Biochemist: How does a binder cover exposed hydrophobic side chains while also satisfying the charged and polar groups among them? That is the problem posed by this target, a phosphopantetheine attachment site from Streptosporangiaceae.

The target sequence is: MSKDLSQEKVVEGLTGFVRERFLSGDGTGFDEHTPLLAWGILTSLNSAILLNHIAREYGVAVPMERVDEVSFRDVRSIAAMICESAETTA

The starting design, a 90-residue minibinder, is: HSLKEKLEEKLVKEAEKAFKRFERKIHRIADELGDEVKELKKKAKSKKEKKEYKRKKRNYEDVLNFKGLYFKKPPKFLAGTAKFLAALAQ

Here is the predicted structure of the unmutated complex.
Amino acid sequence: MSKDLSQEKVVEGLTGFVRERFLSGDGTGFDEHTPLLAWGILTSLNSAILLNHIAREYGVAVPMERVDEVSFRDVRSIAAMICESAETTA
Amino acid sequence: HSLKEKLEEKLVKEAEKAFKRFERKIHRIADELGDEVKELKKKAKSKKEKKEYKRKKRNYEDVLNFKGLYFKKPPKFLAGTAKFLAALAQ
């Protein structure tokens, strides 16, 4: 039983999640296009936290072959992947 | 075929090596968080320390759940994975 997913709602949710969990609520300059690796946001720890959040919140267990530079470049790329995976998994 | 195929094979092998390094790092992170959570549970008294305990406990639980989702089976890798996993494992 999953929620209706729109890419814009997922973008909004993930942006808020990154700000709160990885930026201590201070997201000055951060948005859905901010490169996550270049900003140092994606570390080993944070990636585990994020992937678990995605599985828990959106019901999508991201396969490891999708864990790459293209799909995880920024929040919008991740959101697109989540929405794409939710459609094919249904 | 030829050169592109050899490069892809090399990149897949590099992704496998990077995943093993990432896996070892996640195990170390889980061990460290577990020790920190035990210590903070015993001694956190101030509002700041109790907030730190809750944050560390949440991170620890997220890492344990991540291990259960992703470390039970060998993942399949694509050629694009190697650099990303290496960056995560720094």

Structural biologist: Its three helices and a loop must match that chemistry patch by patch. All the structures and binding effects we discuss are inferred by computation, not measured.

Biochemist: What happens with Thr81Asn, in the binder's third helix?

Structural biologist: It outperforms the start in silico and becomes the working design. Threonine only grazes the target's Met64, Glu65, Val67 and Asp68. Asparagine rests against Glu65 and hydrogen-bonds to the backbone of Glu65 and Val67. Its amide can both donate and accept hydrogen bonds, which probably suits this exposed main chain.

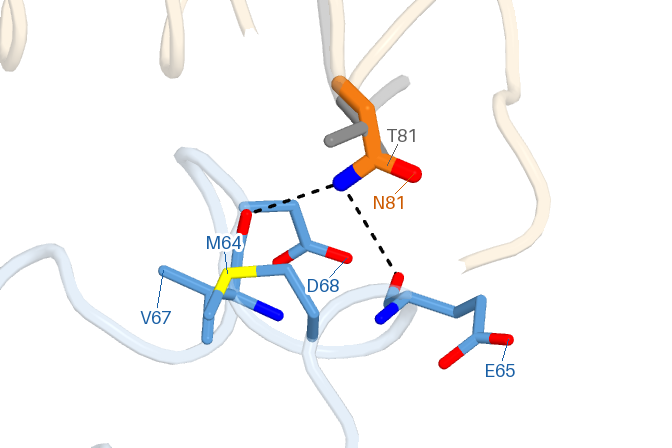
Thr81Asn, with the old side chain gray, the new one orange, and target Met64, Glu65, Val67 and Asp68 blue. In every panel, a dashed line is a polar contact in that particular model; a bond that most other predictions lack is treated as absent in the text.

Biochemist: And Arg58His, in the second helix?

Structural biologist: The variant scores level with the working design, so arginine stays. Arginine forms a salt bridge with target Glu20 but also lies against the like-charged Arg21. Histidine loses the bridge and only brushes Arg21, while binder Asp62 gains a bridge to target Arg56. These changes may cancel.

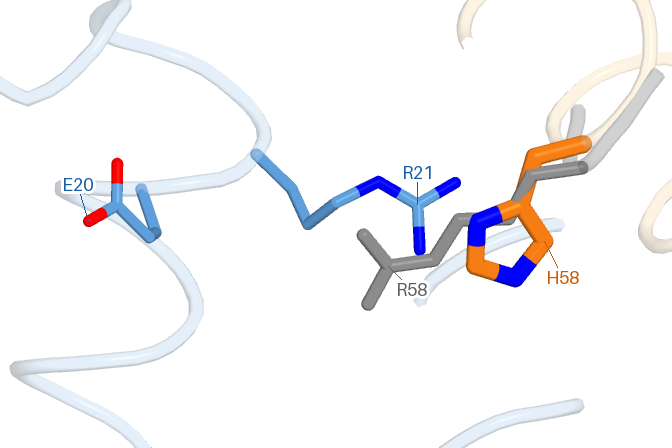
Arg58His beside target Glu20 and Arg21.

Biochemist: What about Tyr70Phe, farther along that helix?

Structural biologist: It makes no appreciable difference and is not kept. Tyrosine contacts target Leu51, Val62 and Met64 and hydrogen-bonds to the Val62 backbone. Phenylalanine lacks that bond but nestles against Leu51, Ala61 and Val62, and binder Asn65 gains a hydrogen bond to target Asn52. The hydroxyl appears dispensable.

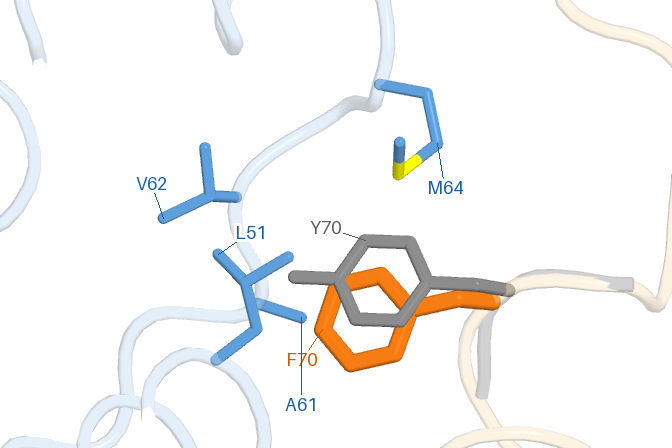
Tyr70Phe with target Leu51, Ala61, Val62 and Met64.

Biochemist: How does Asn81Ala fare?

Structural biologist: It scores below the working design. Alanine's methyl group hardly reaches target Val67 and cannot make asparagine's hydrogen bonds to the backbone. That supports the idea that those bonds matter, and Asn81 stays.

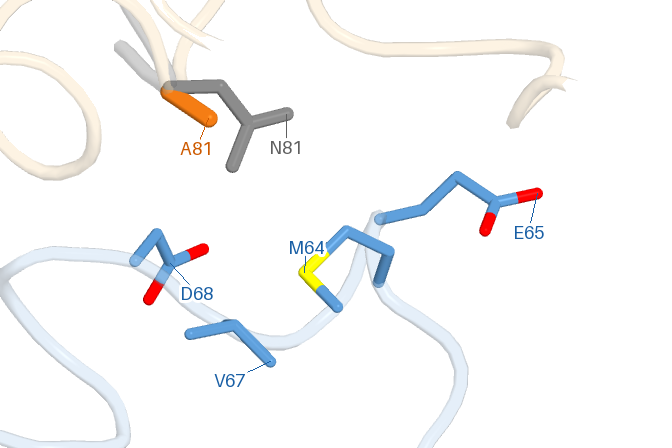
Asn81Ala near target Met64, Glu65, Val67 and Asp68.

Biochemist: What does Phe66Tyr do in the second helix?

Structural biologist: This swap underperforms in silico. Both rings lie against target Ala48 and Leu51, so the contacts alone don't explain it. Placing a hydroxyl on a nonpolar patch may cost it its water without supplying a new partner.

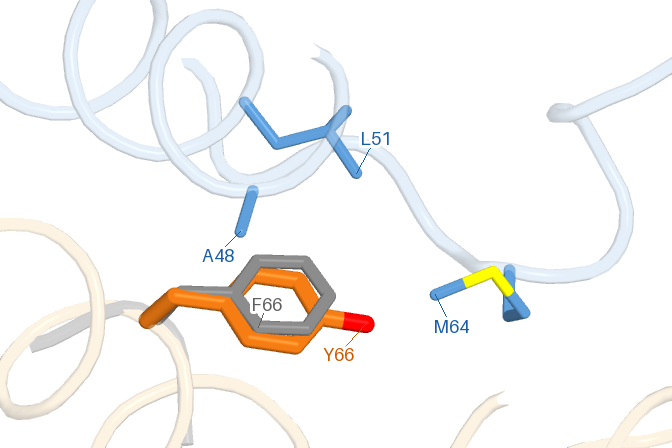
Phe66Tyr with target Ala48, Leu51 and Met64.

Biochemist: And Asp62Asn, one turn earlier?

Structural biologist: That scores below the working design too. Asparagine preserves the contact with target Ile49 and the hydrogen bond to Asn52, but being neutral, it loses the salt bridge to Arg21. The missing charge is the likely cause, although packing also shifts around the binder's loop and third helix.

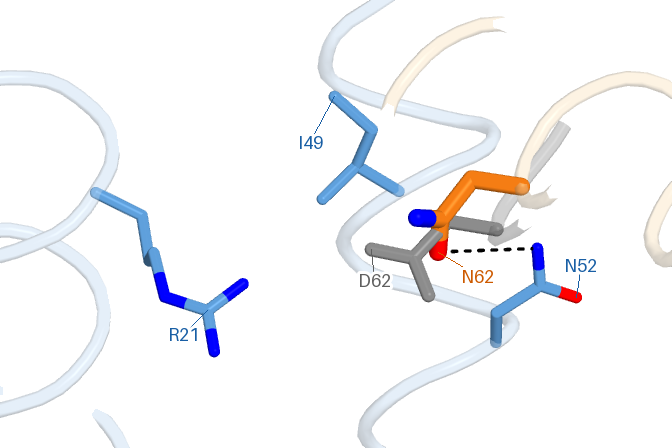
Asp62Asn among target Arg21, Ile49 and Asn52.

Biochemist: What comes of reversing a charge with Arg58Glu?

Structural biologist: It is roughly a tie, so Arg58 remains. Glutamate turns the like-charge approach to target Arg21 into a salt bridge but gives up the bridge to Glu20. With opposite charges adjacent on the target, it seems simply to trade partners.

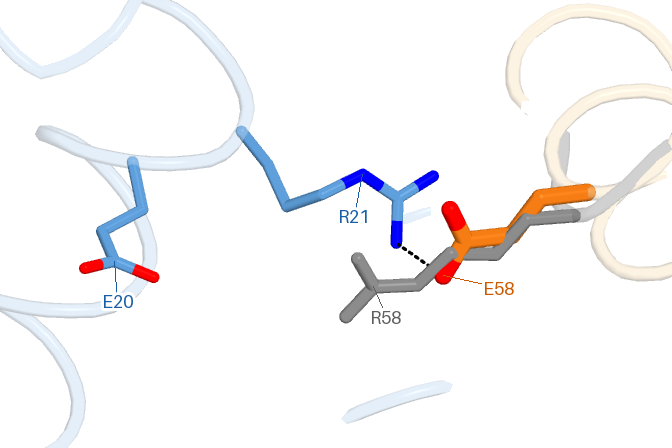
Arg58Glu beside target Glu20 and Arg21.

Biochemist: How about Phe22Thr, in the first helix?

Structural biologist: It scores far below the working design. Phenylalanine rests against target Ser44, whereas the threonine variant has no reliably predicted arrangement, so its contacts cannot be described. A small, beta-branched residue might remove important packing or weaken the helix.

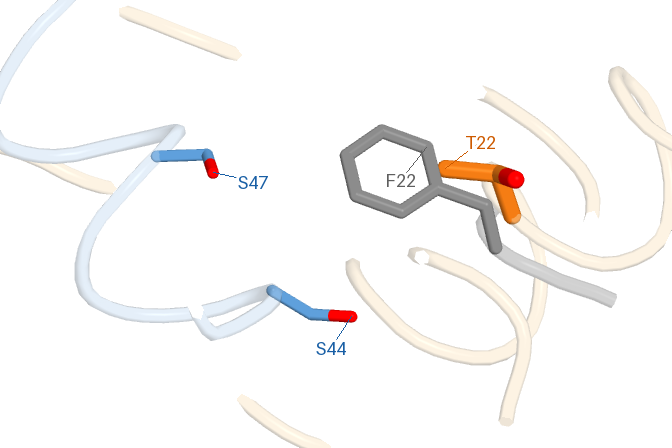
Phe22Thr with target Ser44 and Ser47.

Biochemist: And Ala79Pro, at the start of the third helix?

Structural biologist: This variant scores above the working design and replaces it. Neither residue touches the target consistently, but Phe77 in the binder's loop now meets target Met64. Proline restricts the backbone and often suits the beginning of a helix, so it may help by positioning the loop.

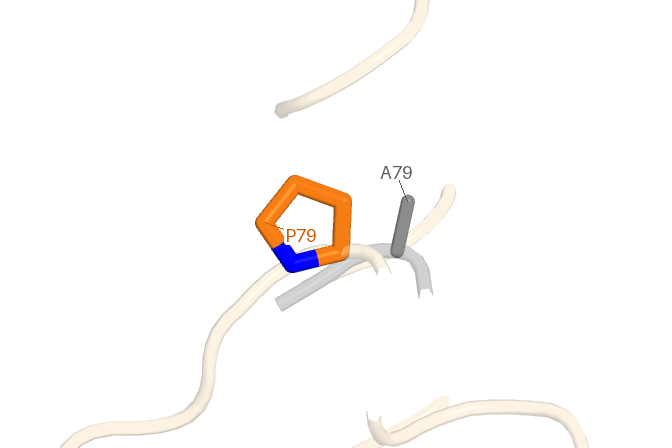
Ala79Pro, with no target residue close enough to be drawn.

Biochemist: Within that loop, what does Phe77Leu do?

Structural biologist: It outperforms the working design in silico and is carried forward with Asn81 and Pro79. Both side chains contact target Met64, so the reason is not evident. The smaller leucine may fit more comfortably against the methionine.

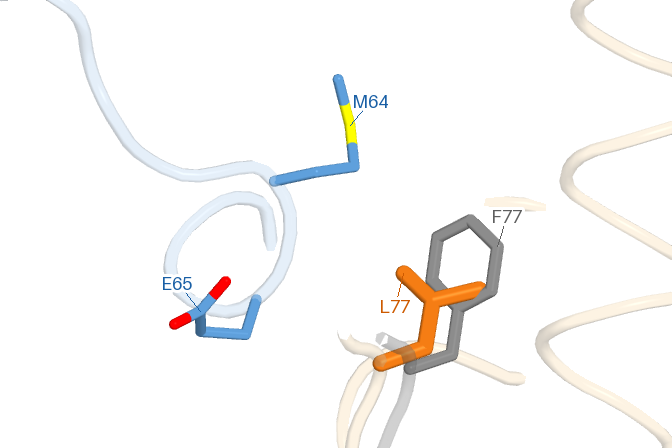
Phe77Leu near target Met64 and Glu65.

Biochemist: What about Asn59Tyr, in the second helix?

Structural biologist: The variant underperforms in silico. Asparagine hydrogen-bonds to target Arg21 and touches Ile49. Tyrosine lies against both and bonds to the Arg21 backbone, but binder Asp62 loses its own contact with target Ile49. The bulky ring may be disturbing a useful neighbor.

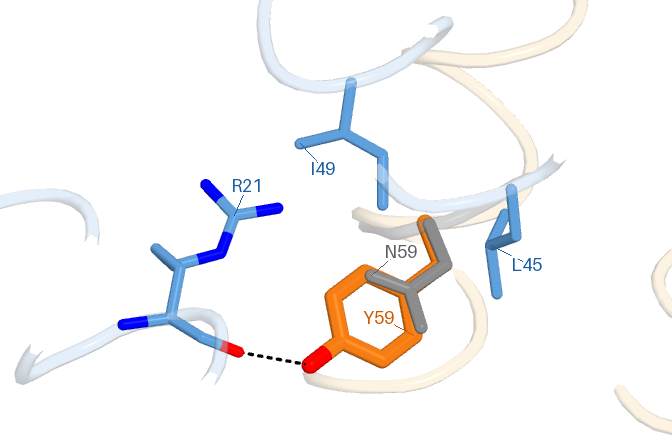
Asn59Tyr with target Arg21, Leu45 and Ile49.

Biochemist: How does Arg58Lys compare?

Structural biologist: It scores about the same and is not adopted. Like arginine, lysine leans on target Arg21 and holds a positive charge near it, so the chemistry hardly changes.

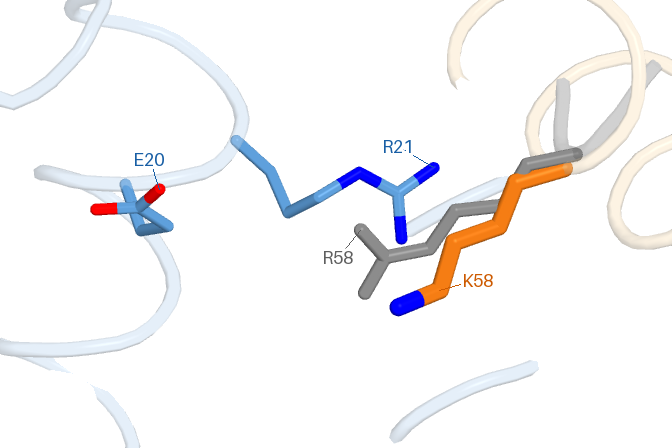
Arg58Lys beside target Glu20 and Arg21.

Biochemist: And Ala87Leu, in the third helix?

Structural biologist: The two designs are on a par, and alanine stays. Alanine sits against target Leu37, while leucine, despite its size, only skims Leu37 and Glu69. Binder Lys83 gains a salt bridge to target Glu69, with no net predicted benefit.

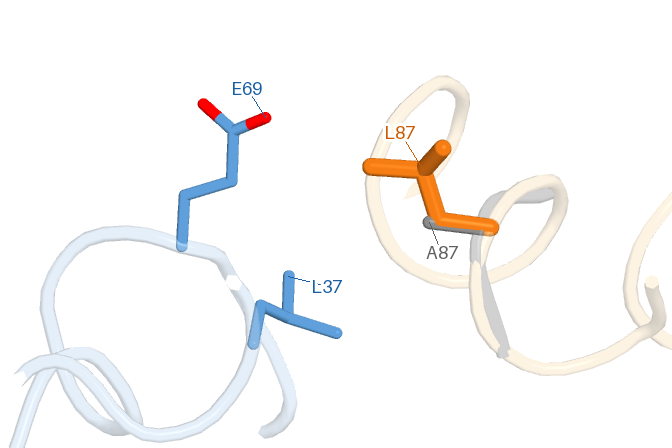
Ala87Leu near target Leu37 and Glu69.

Biochemist: What follows from Glu5Lys, early in the first helix?

Structural biologist: The result is essentially unchanged, so Glu5 is retained. Neither side chain has a lasting contact with the target, which probably explains why the charge can flip.

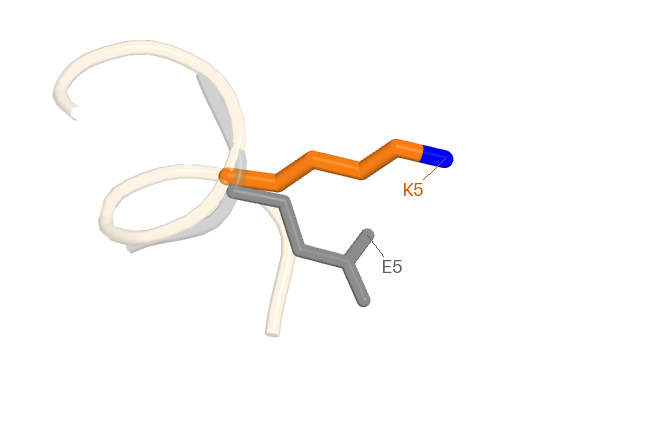
Glu5Lys, with no target residue near enough to show.

Biochemist: And Arg58Gln?

Structural biologist: It scores level with the working design, which stands. Glutamine removes the like charge near target Arg21 but makes only a glancing contact. Histidine, glutamate, lysine and glutamine all roughly match arginine, suggesting that this position contributes little.

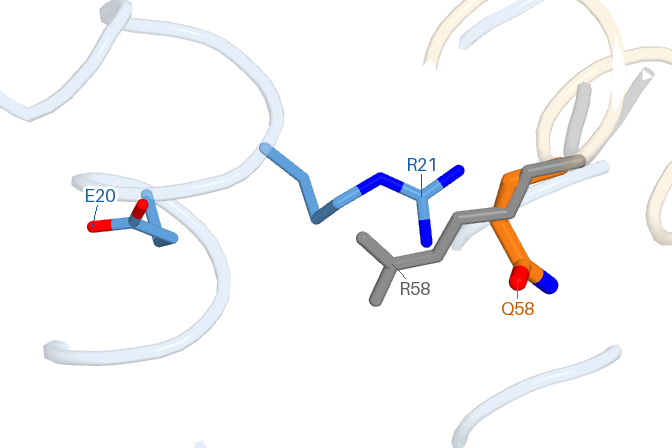
Arg58Gln beside target Glu20 and Arg21.

Biochemist: What does lengthening the amide with Asn81Gln do?

Structural biologist: It comes out about even, and asparagine is kept. In the working design, Asn81 now hydrogen-bonds to the backbone of target Met64, Glu65 and Val67. Glutamine bonds to Met64 and Val67 and still rests on Glu65, so either amide seems able to serve.

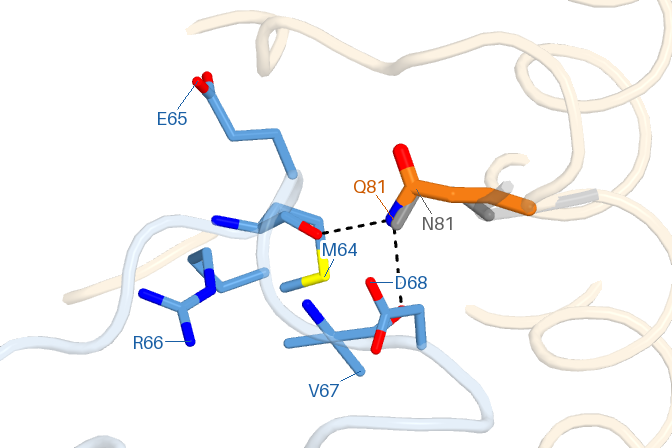
Asn81Gln along the target stretch from Met64 to Asp68.

Biochemist: How about Asp31Leu, in the first helix?

Structural biologist: There is no clear change, and the swap is left out. Neither residue engages the target steadily, so the added hydrophobic surface apparently has nothing there to cover.

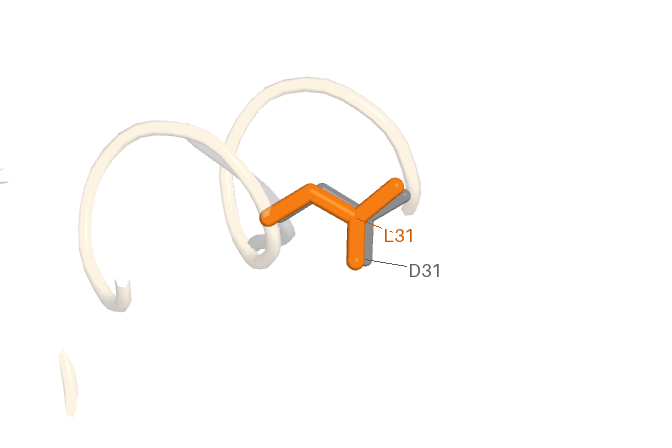
Asp31Leu, with no target residue within drawing range.

Biochemist: What happens with Leu88Tyr, in the third helix?

Structural biologist: It underperforms in silico by a wide margin. Both residues contact target Leu42 and Ser47, and both hydrogen-bond to Ser44 through their backbone, so the contacts leave the drop unexplained. The longer, rigid ring with its polar tip may fit poorly where leucine sits.

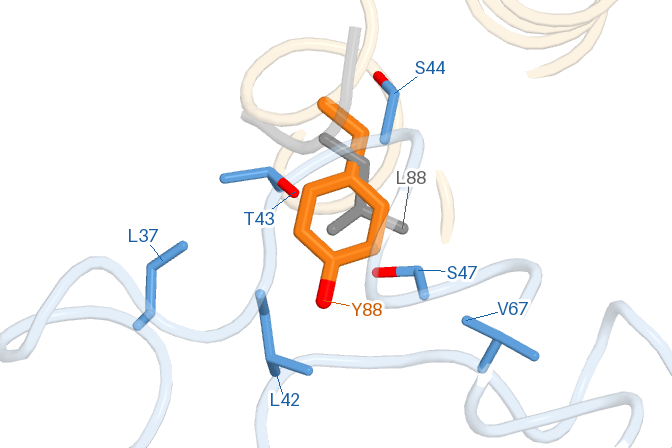
Leu88Tyr amid target residues including Leu37, Leu42, Ser44 and Ser47.

Biochemist: And Tyr70Gly?

Structural biologist: That variant scores below the working design. Glycine loses the packing and hydrogen bond at target Val62 and scarcely reaches Met64. Since phenylalanine is tolerated, the ring is probably the important loss, though glycine may also loosen the helix.

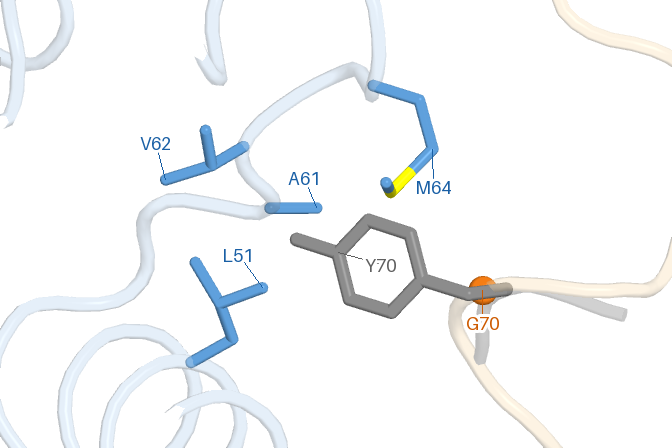
Tyr70Gly with target Leu51, Ala61, Val62 and Met64.

Biochemist: Which design comes out best overall?

Structural biologist: The one carrying Thr81Asn + Ala79Pro + Phe77Leu. It scores far above the start, and its interface is predicted with confidence.

Its sequence is: HSLKEKLEEKLVKEAEKAFKRFERKIHRIADELGDEVKELKKKAKSKKEKKEYKRKKRNYEDVLNFKGLYFKKPPKLLPGNAKFLAALAQ

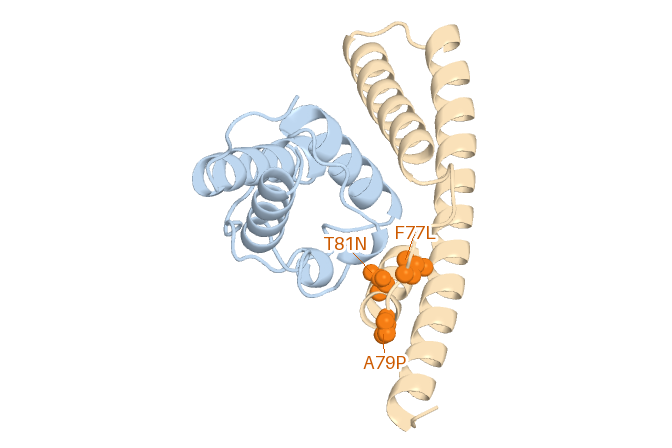
The final complex, with the target pale blue, the binder pale orange, and the side chains changed by Thr81Asn + Ala79Pro + Phe77Leu as orange spheres.

Biochemist: So what does this target want from a binder?

Structural biologist: The predictions favor well-fitted nonpolar side chains: Phe22 against target Ser44, Phe66 against target Ala48 and Leu51, an aromatic ring at 70 against target Val62, and Leu88 against target Leu42 and Ser47. Binder Phe84 covers a broad patch including target Leu37, Val67 and Phe72, though no swap tests it. Leucine is preferred to phenylalanine at 77, beside target Met64, with Pro79 perhaps setting up the loop.

Among polar groups, they favor an amide at 81 for the target backbone from Met64 to Val67, and a negative charge at 62 for target Arg21 and Arg56. Binder positions 5, 31, 58 and 87 tolerate the swaps tried. The predictions argue against tyrosine at 59, 66 and especially 88, and against removing the charge at 62, the amide at 81, or the rings at 70 and especially 22.